Nanobody substitutions at the surface of a spider GSKIP domain

The surface this nanobody covers on its target, a GSKIP domain-containing protein from Araneoidea, combines helical stretches of acidic and hydrophobic side chains with a nearby loop between two strands. Every structure and every effect described here is computed, and none is measured.

Target sequence: MEMDLPVGKRENELWIDWKEEAVFVIRDVGFAVKDIAISTKIPQTQTEIYLNVETKEGQKLCVELSSYGFKVVSDCFDKVNEFYEDQTYYETFYALMDKYSSQFRECFAAALEKKLSQLTS

Starting nanobody: QVQLQESGGGLVQPGGSLRLSCAASGFTGRPLLLSWVRQAPGEGREWVSRISALFGGKYYADSVKGRFTIARDNVKNTLYLLMDSLKSDDTAVYYCARLTFDPESPVYEIYWGQGTQVTVSS

Modelled complex:
């Protein structure tokens, strides 16, 4: 799907840089997964980028990051399955992983508790 | 109806500080990117800073890194630009911009505020 760009040559500065957004996600959540990286085999577009995620439990996922949110597009790396059983767009990576990885949930909860205690102490 | 209203501009001496605010109201689309852009007299618009509404990632133009800080208050639906160590080259009209996405259309739109004047004068 091609999208309408909002502004001519200034679009790059007023548009989402999906690679930079993906890098921020990776750095923010990498401690709570076994592996996460941008797919080099599924090309990014102006509207989406794909991440390969391996949970601490060993489950592999390919995840679409777009303006709709986060969506699991397959249960293996570098693959898009349009008929994957979960068609949900999750608003955050955490909401997605809450379904797919109990160890992610535990790691994130512990990190959040630590961060909150530092702000209130 | 959608509105972006900037405030906090003014006259300040070099080395001084200002805090710009941009209050958003009436928006129903999903915010994706919130930005500050400035325009000095006789020049084109220059991107200053942006914050991702998706993850809170903050980005700055090289000319303002270490001196300016972008921040967002989601409860008040307000975007801020904290400007320190101001220089005469920072003199400009500062605009906020909001990129939104309506997943039902789908449509991306960018909205602009009216601008607030910042003047750094010795």
């Amino acid at each position: 799907m091609e999208m309408d760009l909002p502004v001519g040559k200034r679009e790059n500065e007023l548009w989402i840089d999906w690679k930079e957004e993906a890098v921020f996600v990776i750095r923010d959540v990498g401690f709570a997964v076994k592996d996460i990286a941008i797919s080099t085999k599924i090309p990014q577009t102006q509207t989406e980028i794909y991440l390969n995620v391996e949970t601490k439990e060993g489950q592999k996922l390919c995840v679409e990051l777009s303006s709709y949110g986060f969506k699991v597009v397959s249960d293996c790396f570098d693959k898009v399955n349009e008929f994957y059983e979960d068609q949900t767009y999750y608003e955050t990576f955490y909401a997605l992983m809450d379904k797919y990885s109990s160890q992610f949930r535990e790691c994130f909860a512990a990190a959040l508790e630590k961060k909150l205690s530092q702000l209130t102490s | 109806q959608v509105q972006l209203q900037e405030s906090g501009g003014g006259l300040v001496q070099p080395g001084g500080s200002l805090r710009l605010s941009c209050a958003a109201s009436g928006f129903t689309g999903r915010p994706l990117l919130l930005s500050w852009v400035r325009q000095a007299p006789g020049e084109g618009r220059e991107w200053v800073s942006r914050i991702s509404a998706l993850f809170g990632g903050k980005y700055y133009a090289d000319s303002v890194k270490g001196r300016f800080t972008i921040a967002r208050d989601n409860v008040k639906n307000t975007l801020y630009l904290l400007m320190d160590s101001l220089k005469s080259d920072d003199t400009a009209v500062y605009y906020c911009a909001r990129l939104t996405f309506d997943p039902e259309s789908p449509v991306y739109e960018i909205y602009w505020g009216q601008g607030t004047q910042v003047t750094v004068s010795s």

Residues are numbered sequentially along each chain, without an antibody numbering scheme. In the starting model, the binder's CDR2 lies against the target helix bearing W18, E20, E21, F24 and V25. CDR1 and CDR3 share the target's L14 to I16 stretch and its loop residues S67 and Y68, while framework residues W47 and W112 rest on target E13 and L14.

In the P103K mutant, predicted recognition of the target is better than in the starting design. The CDR3 proline lies against target Y68, as does the lysine that replaces it. Elsewhere, contact with target F24 passes from binder Y59 to F55. These small changes do not clearly explain the gain. The mutant becomes the working design.

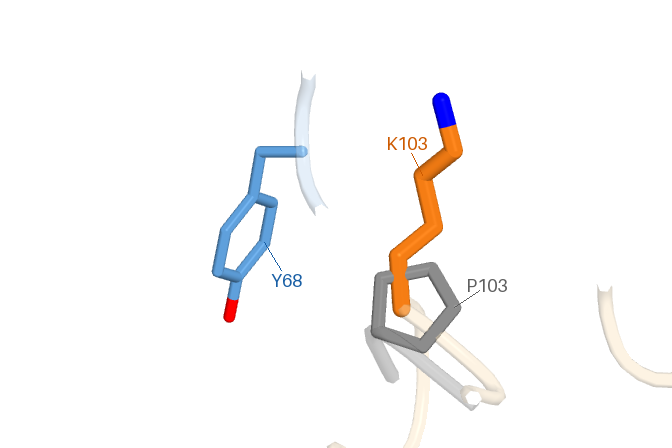
P103K beside target Y68, with the old side chain in gray, the new one in orange and the target residue in blue. Dashes in these pictures mark polar contacts in a single prediction; a bond that most other predictions lack is treated as absent in the text.

Predicted affinity for the F55T and P106G mutant goes up. In CDR2, threonine gives up the phenylalanine's contact with target F70, keeps those with E21, F24 and V25, and adds a hydrogen bond to E21. Binder Y59 also gains a hydrogen bond to E21, and binder R30 and K103 to the target's Y68 backbone. A small hydroxyl side chain plausibly suits the glutamate, but the credit cannot be divided: CDR3 position 106 only grazes Y68 either way, yet glycine could relax that loop. Both substitutions join the working design.

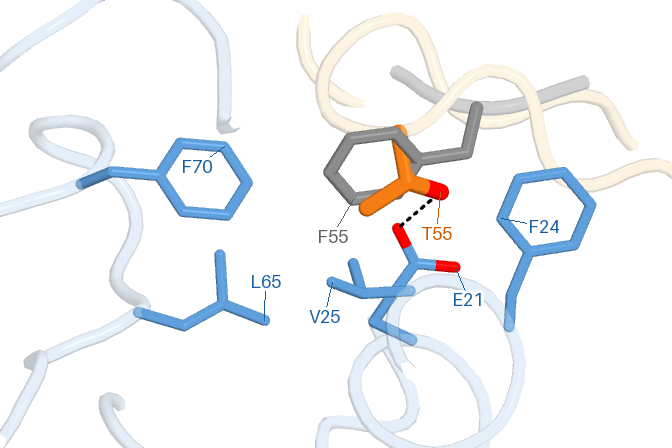
F55T with target E21, F24, V25, L65 and F70.

The L32S and R50V mutant is expected to engage the target far less strongly than the working design does. CDR1's L32 nestles against target I16 and S67, whereas serine hardly reaches I16. CDR2's R50 forms a salt bridge with target E20, whereas valine touches target P6 instead. The binder shifts, and its R30 and T55 lose contacts too. Removing either the hydrophobic contact or the charge pair could be responsible.

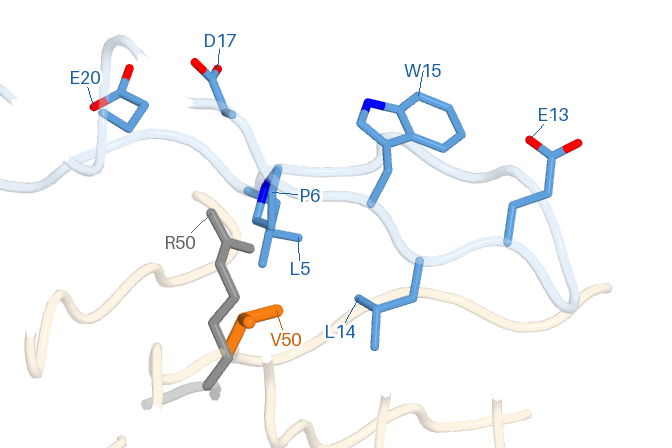
R50V with target residues including P6, W15, D17 and E20.

With K103P, which restores the original proline, modelled recognition is about the same. In the working design, the lysine touches target Y68, hydrogen bonds to its backbone and pairs with target E91. Proline keeps only the packing, and binder R30 also loses its salt bridge to E91. These polar contacts apparently add little once T55 and G106 are present. The working design retains K103.

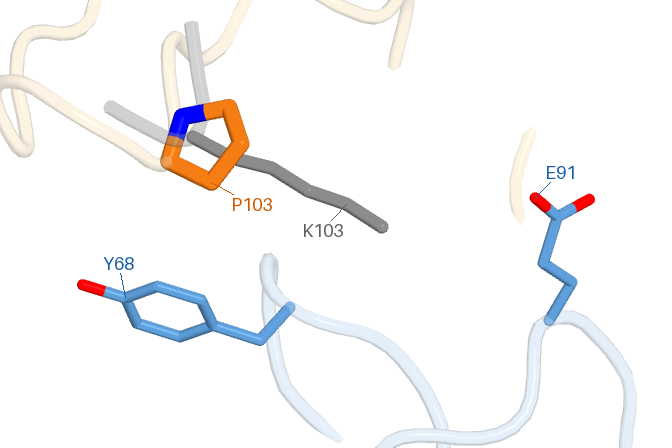
K103P with target Y68 and E91.

Predicted affinity for the R30F and F101Y mutant drops sharply. CDR1's R30 hydrogen bonds to the backbone of target S67 and Y68 and pairs with E91, while phenylalanine, lacking both donors and charge, finds no lasting contact. In CDR3, tyrosine keeps F101's packing against S67 and Y68 and adds a hydrogen bond to Y68. Binder L33 loses target I16, and binder K103 its bridge to E91. The missing arginine is a likely cause, though the tyrosine may contribute.

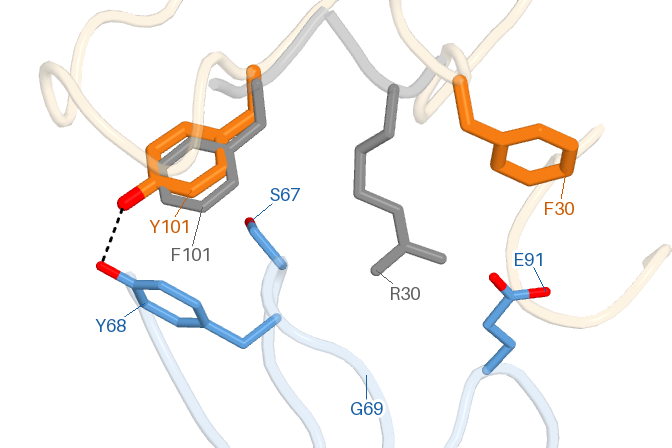
R30F and F101Y with target S67, Y68, G69 and E91.

The F101W mutant is predicted to engage the target less strongly than the working design. Tryptophan covers target S67 and Y68 as phenylalanine does, but nearby binder K103 loses its hydrogen bond to Y68 and its salt bridge to target E91. Since K103P sheds those interactions at no evident cost, a poorer fit of the larger ring seems the better explanation.

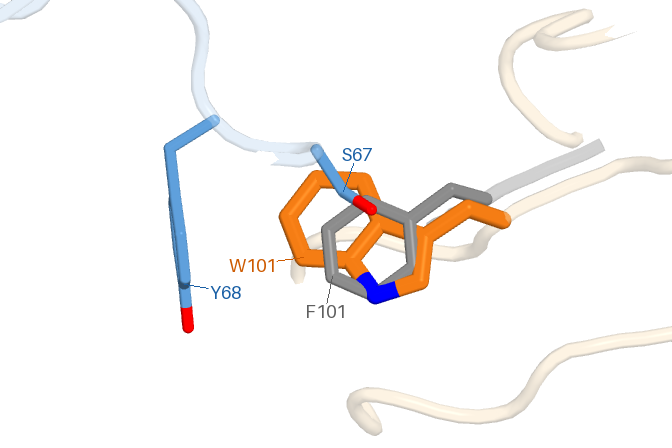
F101W with target S67 and Y68.

In the K103I mutant, computed recognition is essentially intact. Isoleucine still lies against target Y68 but lacks the backbone hydrogen bond, and the salt bridges from binder positions 30 and 103 to target E91 disappear. Lysine, proline and isoleucine all touch Y68, which may be all this position needs in the present background. K103 stays.

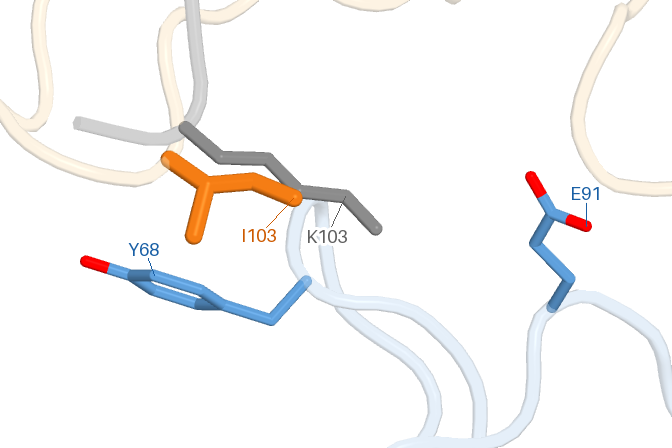
K103I with target Y68 and E91.

Predicted affinity for the S35K and Y108P mutant falls steeply. CDR3's Y108 rests on target W15 and S67 and hydrogen bonds to S67, and proline does none of this. CDR1 position 35 only brushes the target as either serine or lysine. Binder L99 picks up target I16 as L33 loses it, and binder Y59 and K103 lose hydrogen bonds. Removing the tyrosine and constraining the loop probably matter most, although the added charge is not tested alone.

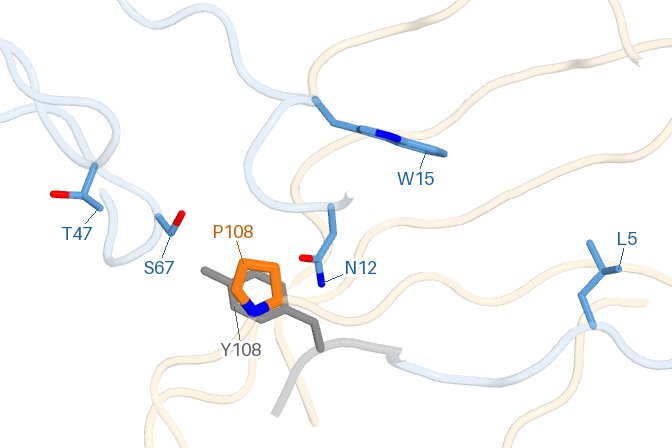
Y108P with target residues including W15, T47 and S67.

The S52L and G57W mutant is modelled as engaging the target much less strongly than the working design. In CDR2, leucine trades the serine's hydrogen bond to target E21 for packing against I16, W18 and E21. Tryptophan covers target E21 and F24, where glycine scarcely meets F24. Meanwhile, binder R50 loses its salt bridge to target E20, and binder R30 and L33 lose contacts. The pair may bury a carboxylate in hydrophobic bulk while removing one of its polar partners.

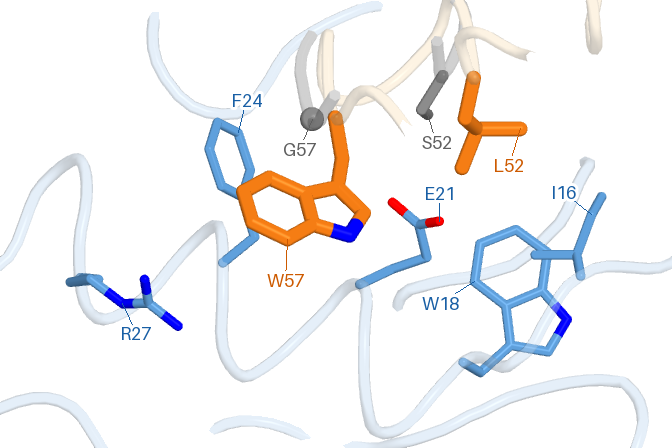
S52L and G57W with target I16, W18, E21, F24 and R27.

In the S35F and G56P mutant, predicted recognition is poorer. Phenylalanine loses the serine's glancing contact with target E13 and L14. The CDR2 proline meets target F24 and D28, where glycine only skims F24. The binder moves, taking its W47 and W112 off E13 and L14, and its Y59 replaces T55 against F24. Either bulk at 35 or a stiffer backbone at 56 could drive that movement.

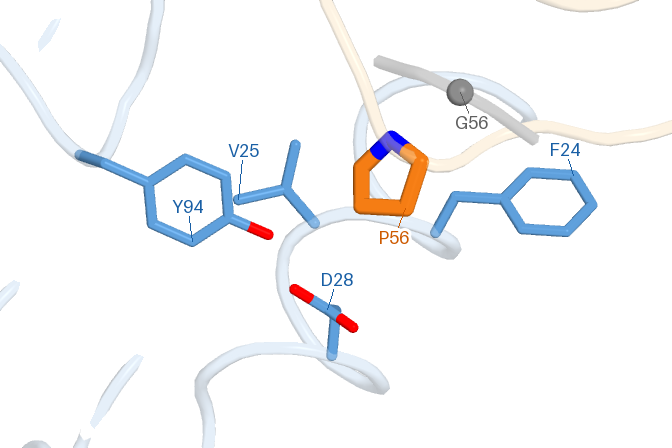
G56P with target F24, V25, D28 and Y94.

Predicted affinity for the L99A and Y111A mutant goes down. Shortening CDR3's L99 removes its contact with target W15, while binder position 111 has no stable contact before or after. Lost hydrophobic cover for the tryptophan is the simplest reading, though Y111 might support the loop's shape.

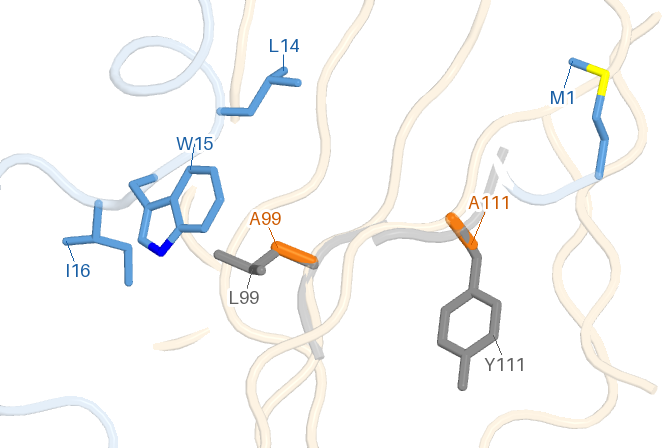
L99A and Y111A with target M1, L14, W15 and I16.

The T55Q mutant is expected to bind less strongly than the working design. Like threonine, glutamine hydrogen bonds to target E21 and touches E21, F24 and V25, but binder Y59 loses its own hydrogen bond to E21. The longer, more flexible side chain may disturb the arrangement around the glutamate, suggesting that compactness matters here as well as polarity.

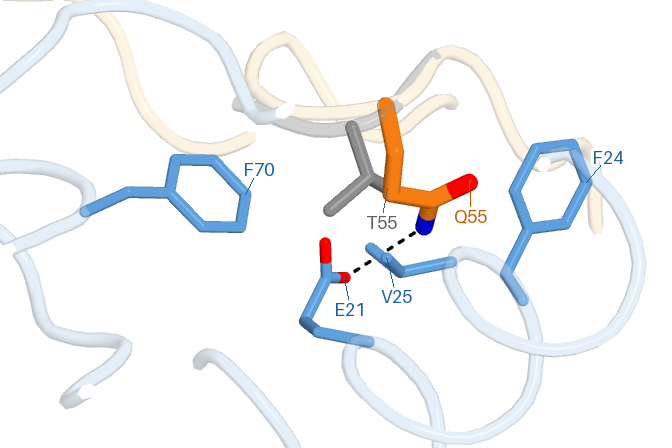
T55Q with target E21, F24, V25 and F70.

With F101W and V107M together, modelled recognition is poorer. Tryptophan again keeps the contact with target S67 and Y68 while binder K103 loses its polar interactions, and binder R30 also parts from target E91. Neither valine nor methionine at CDR3 position 107 makes a lasting contact. The result resembles F101W alone, with no sign that methionine compensates.

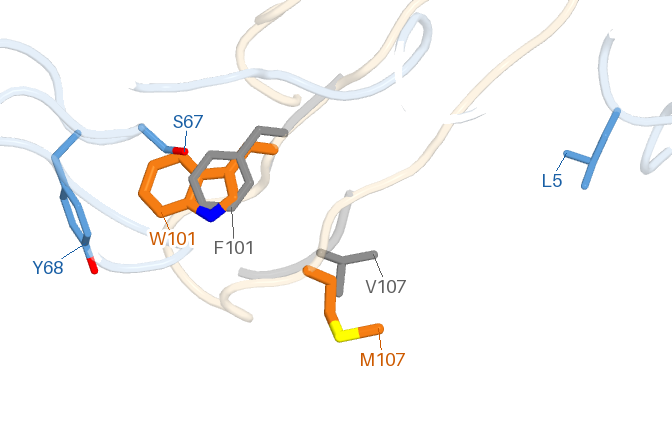
F101W and V107M with target L5, S67 and Y68.

Predicted affinity for the L32K and F101S mutant is far lower. In the working design, L32 covers target I16 and S67, and F101 covers S67 and Y68. The mutant cannot be placed reliably on the target, so its contacts are unknown. Making both side chains polar plausibly dismantles a shared hydrophobic patch around S67.

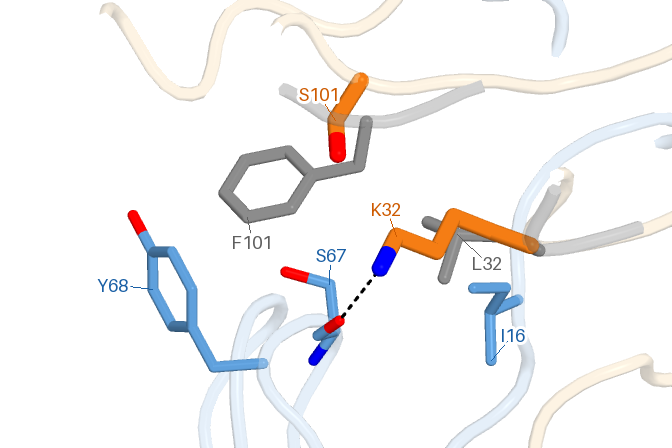
L32K and F101S with target I16, S67 and Y68.

The L54V and I110P mutant is predicted to engage the target far more weakly than the working design. CDR2's L54 reaches the hydrophobic cluster of target W18, L65 and F70, but the shorter valine loses W18 and only grazes the others. CDR3 position 110 is marginal before and after. The binder shifts, its F101 leaves target S67 and Y68, and its R30 loses the bridge to target E91. Lost reach at 54, distortion of CDR3 by proline, or both could account for this.

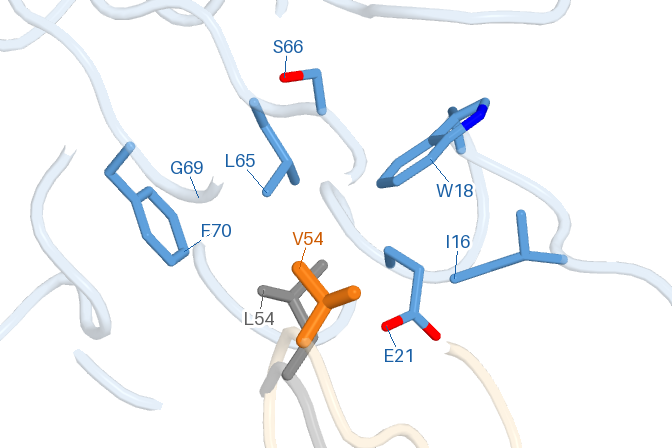
L54V with target residues including W18, E21, L65 and F70.

The best design overall carries P103K, F55T and P106G. Its predicted binding is far better than that of the starting nanobody, with moderate confidence in the modelled interface.

Final nanobody: QVQLQESGGGLVQPGGSLRLSCAASGFTGRPLLLSWVRQAPGEGREWVSRISALTGGKYYADSVKGRFTIARDNVKNTLYLLMDSLKSDDTAVYYCARLTFDKESGVYEIYWGQGTQVTVSS

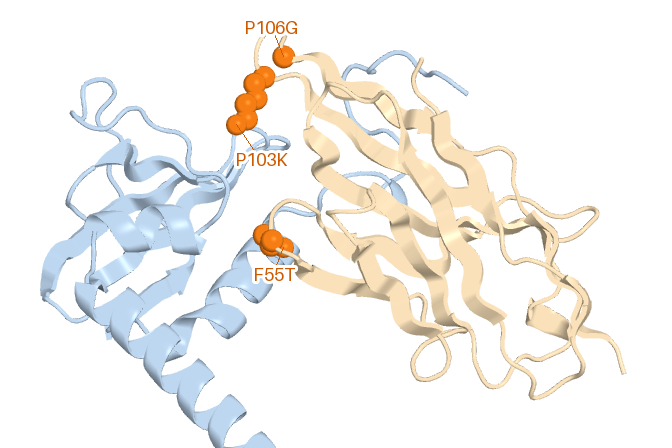
The final complex, with the target in pale blue, the binder in pale orange and the side chains changed by P103K, F55T and P106G as orange spheres.

Along the target's acidic helix, the predictions favor polar partners: binder R50 for target E20, and small hydroxyl side chains at binder 52 and 55, together with Y59, for target E21. Nearby, they favor leucines at binder 32, 54 and 99 to cover target I16, the W18 cluster and W15. At the target's S67 and Y68 loop, they favor binder R30 for backbone hydrogen bonds, Y108 for packing and a hydrogen bond, and phenylalanine over tryptophan at 101. With T55 and G106 in place, binder 103 accepts lysine, proline or isoleucine.

The predictions argue against hydrophobic bulk around target E21, a longer polar side chain at binder 55, shortening the hydrophobic contact residues or making them polar, and new prolines at binder 56, 108 or 110. Only positions 55, 101 and 103 are tested singly, so the other preferences remain inferences from paired substitutions and modelled contacts.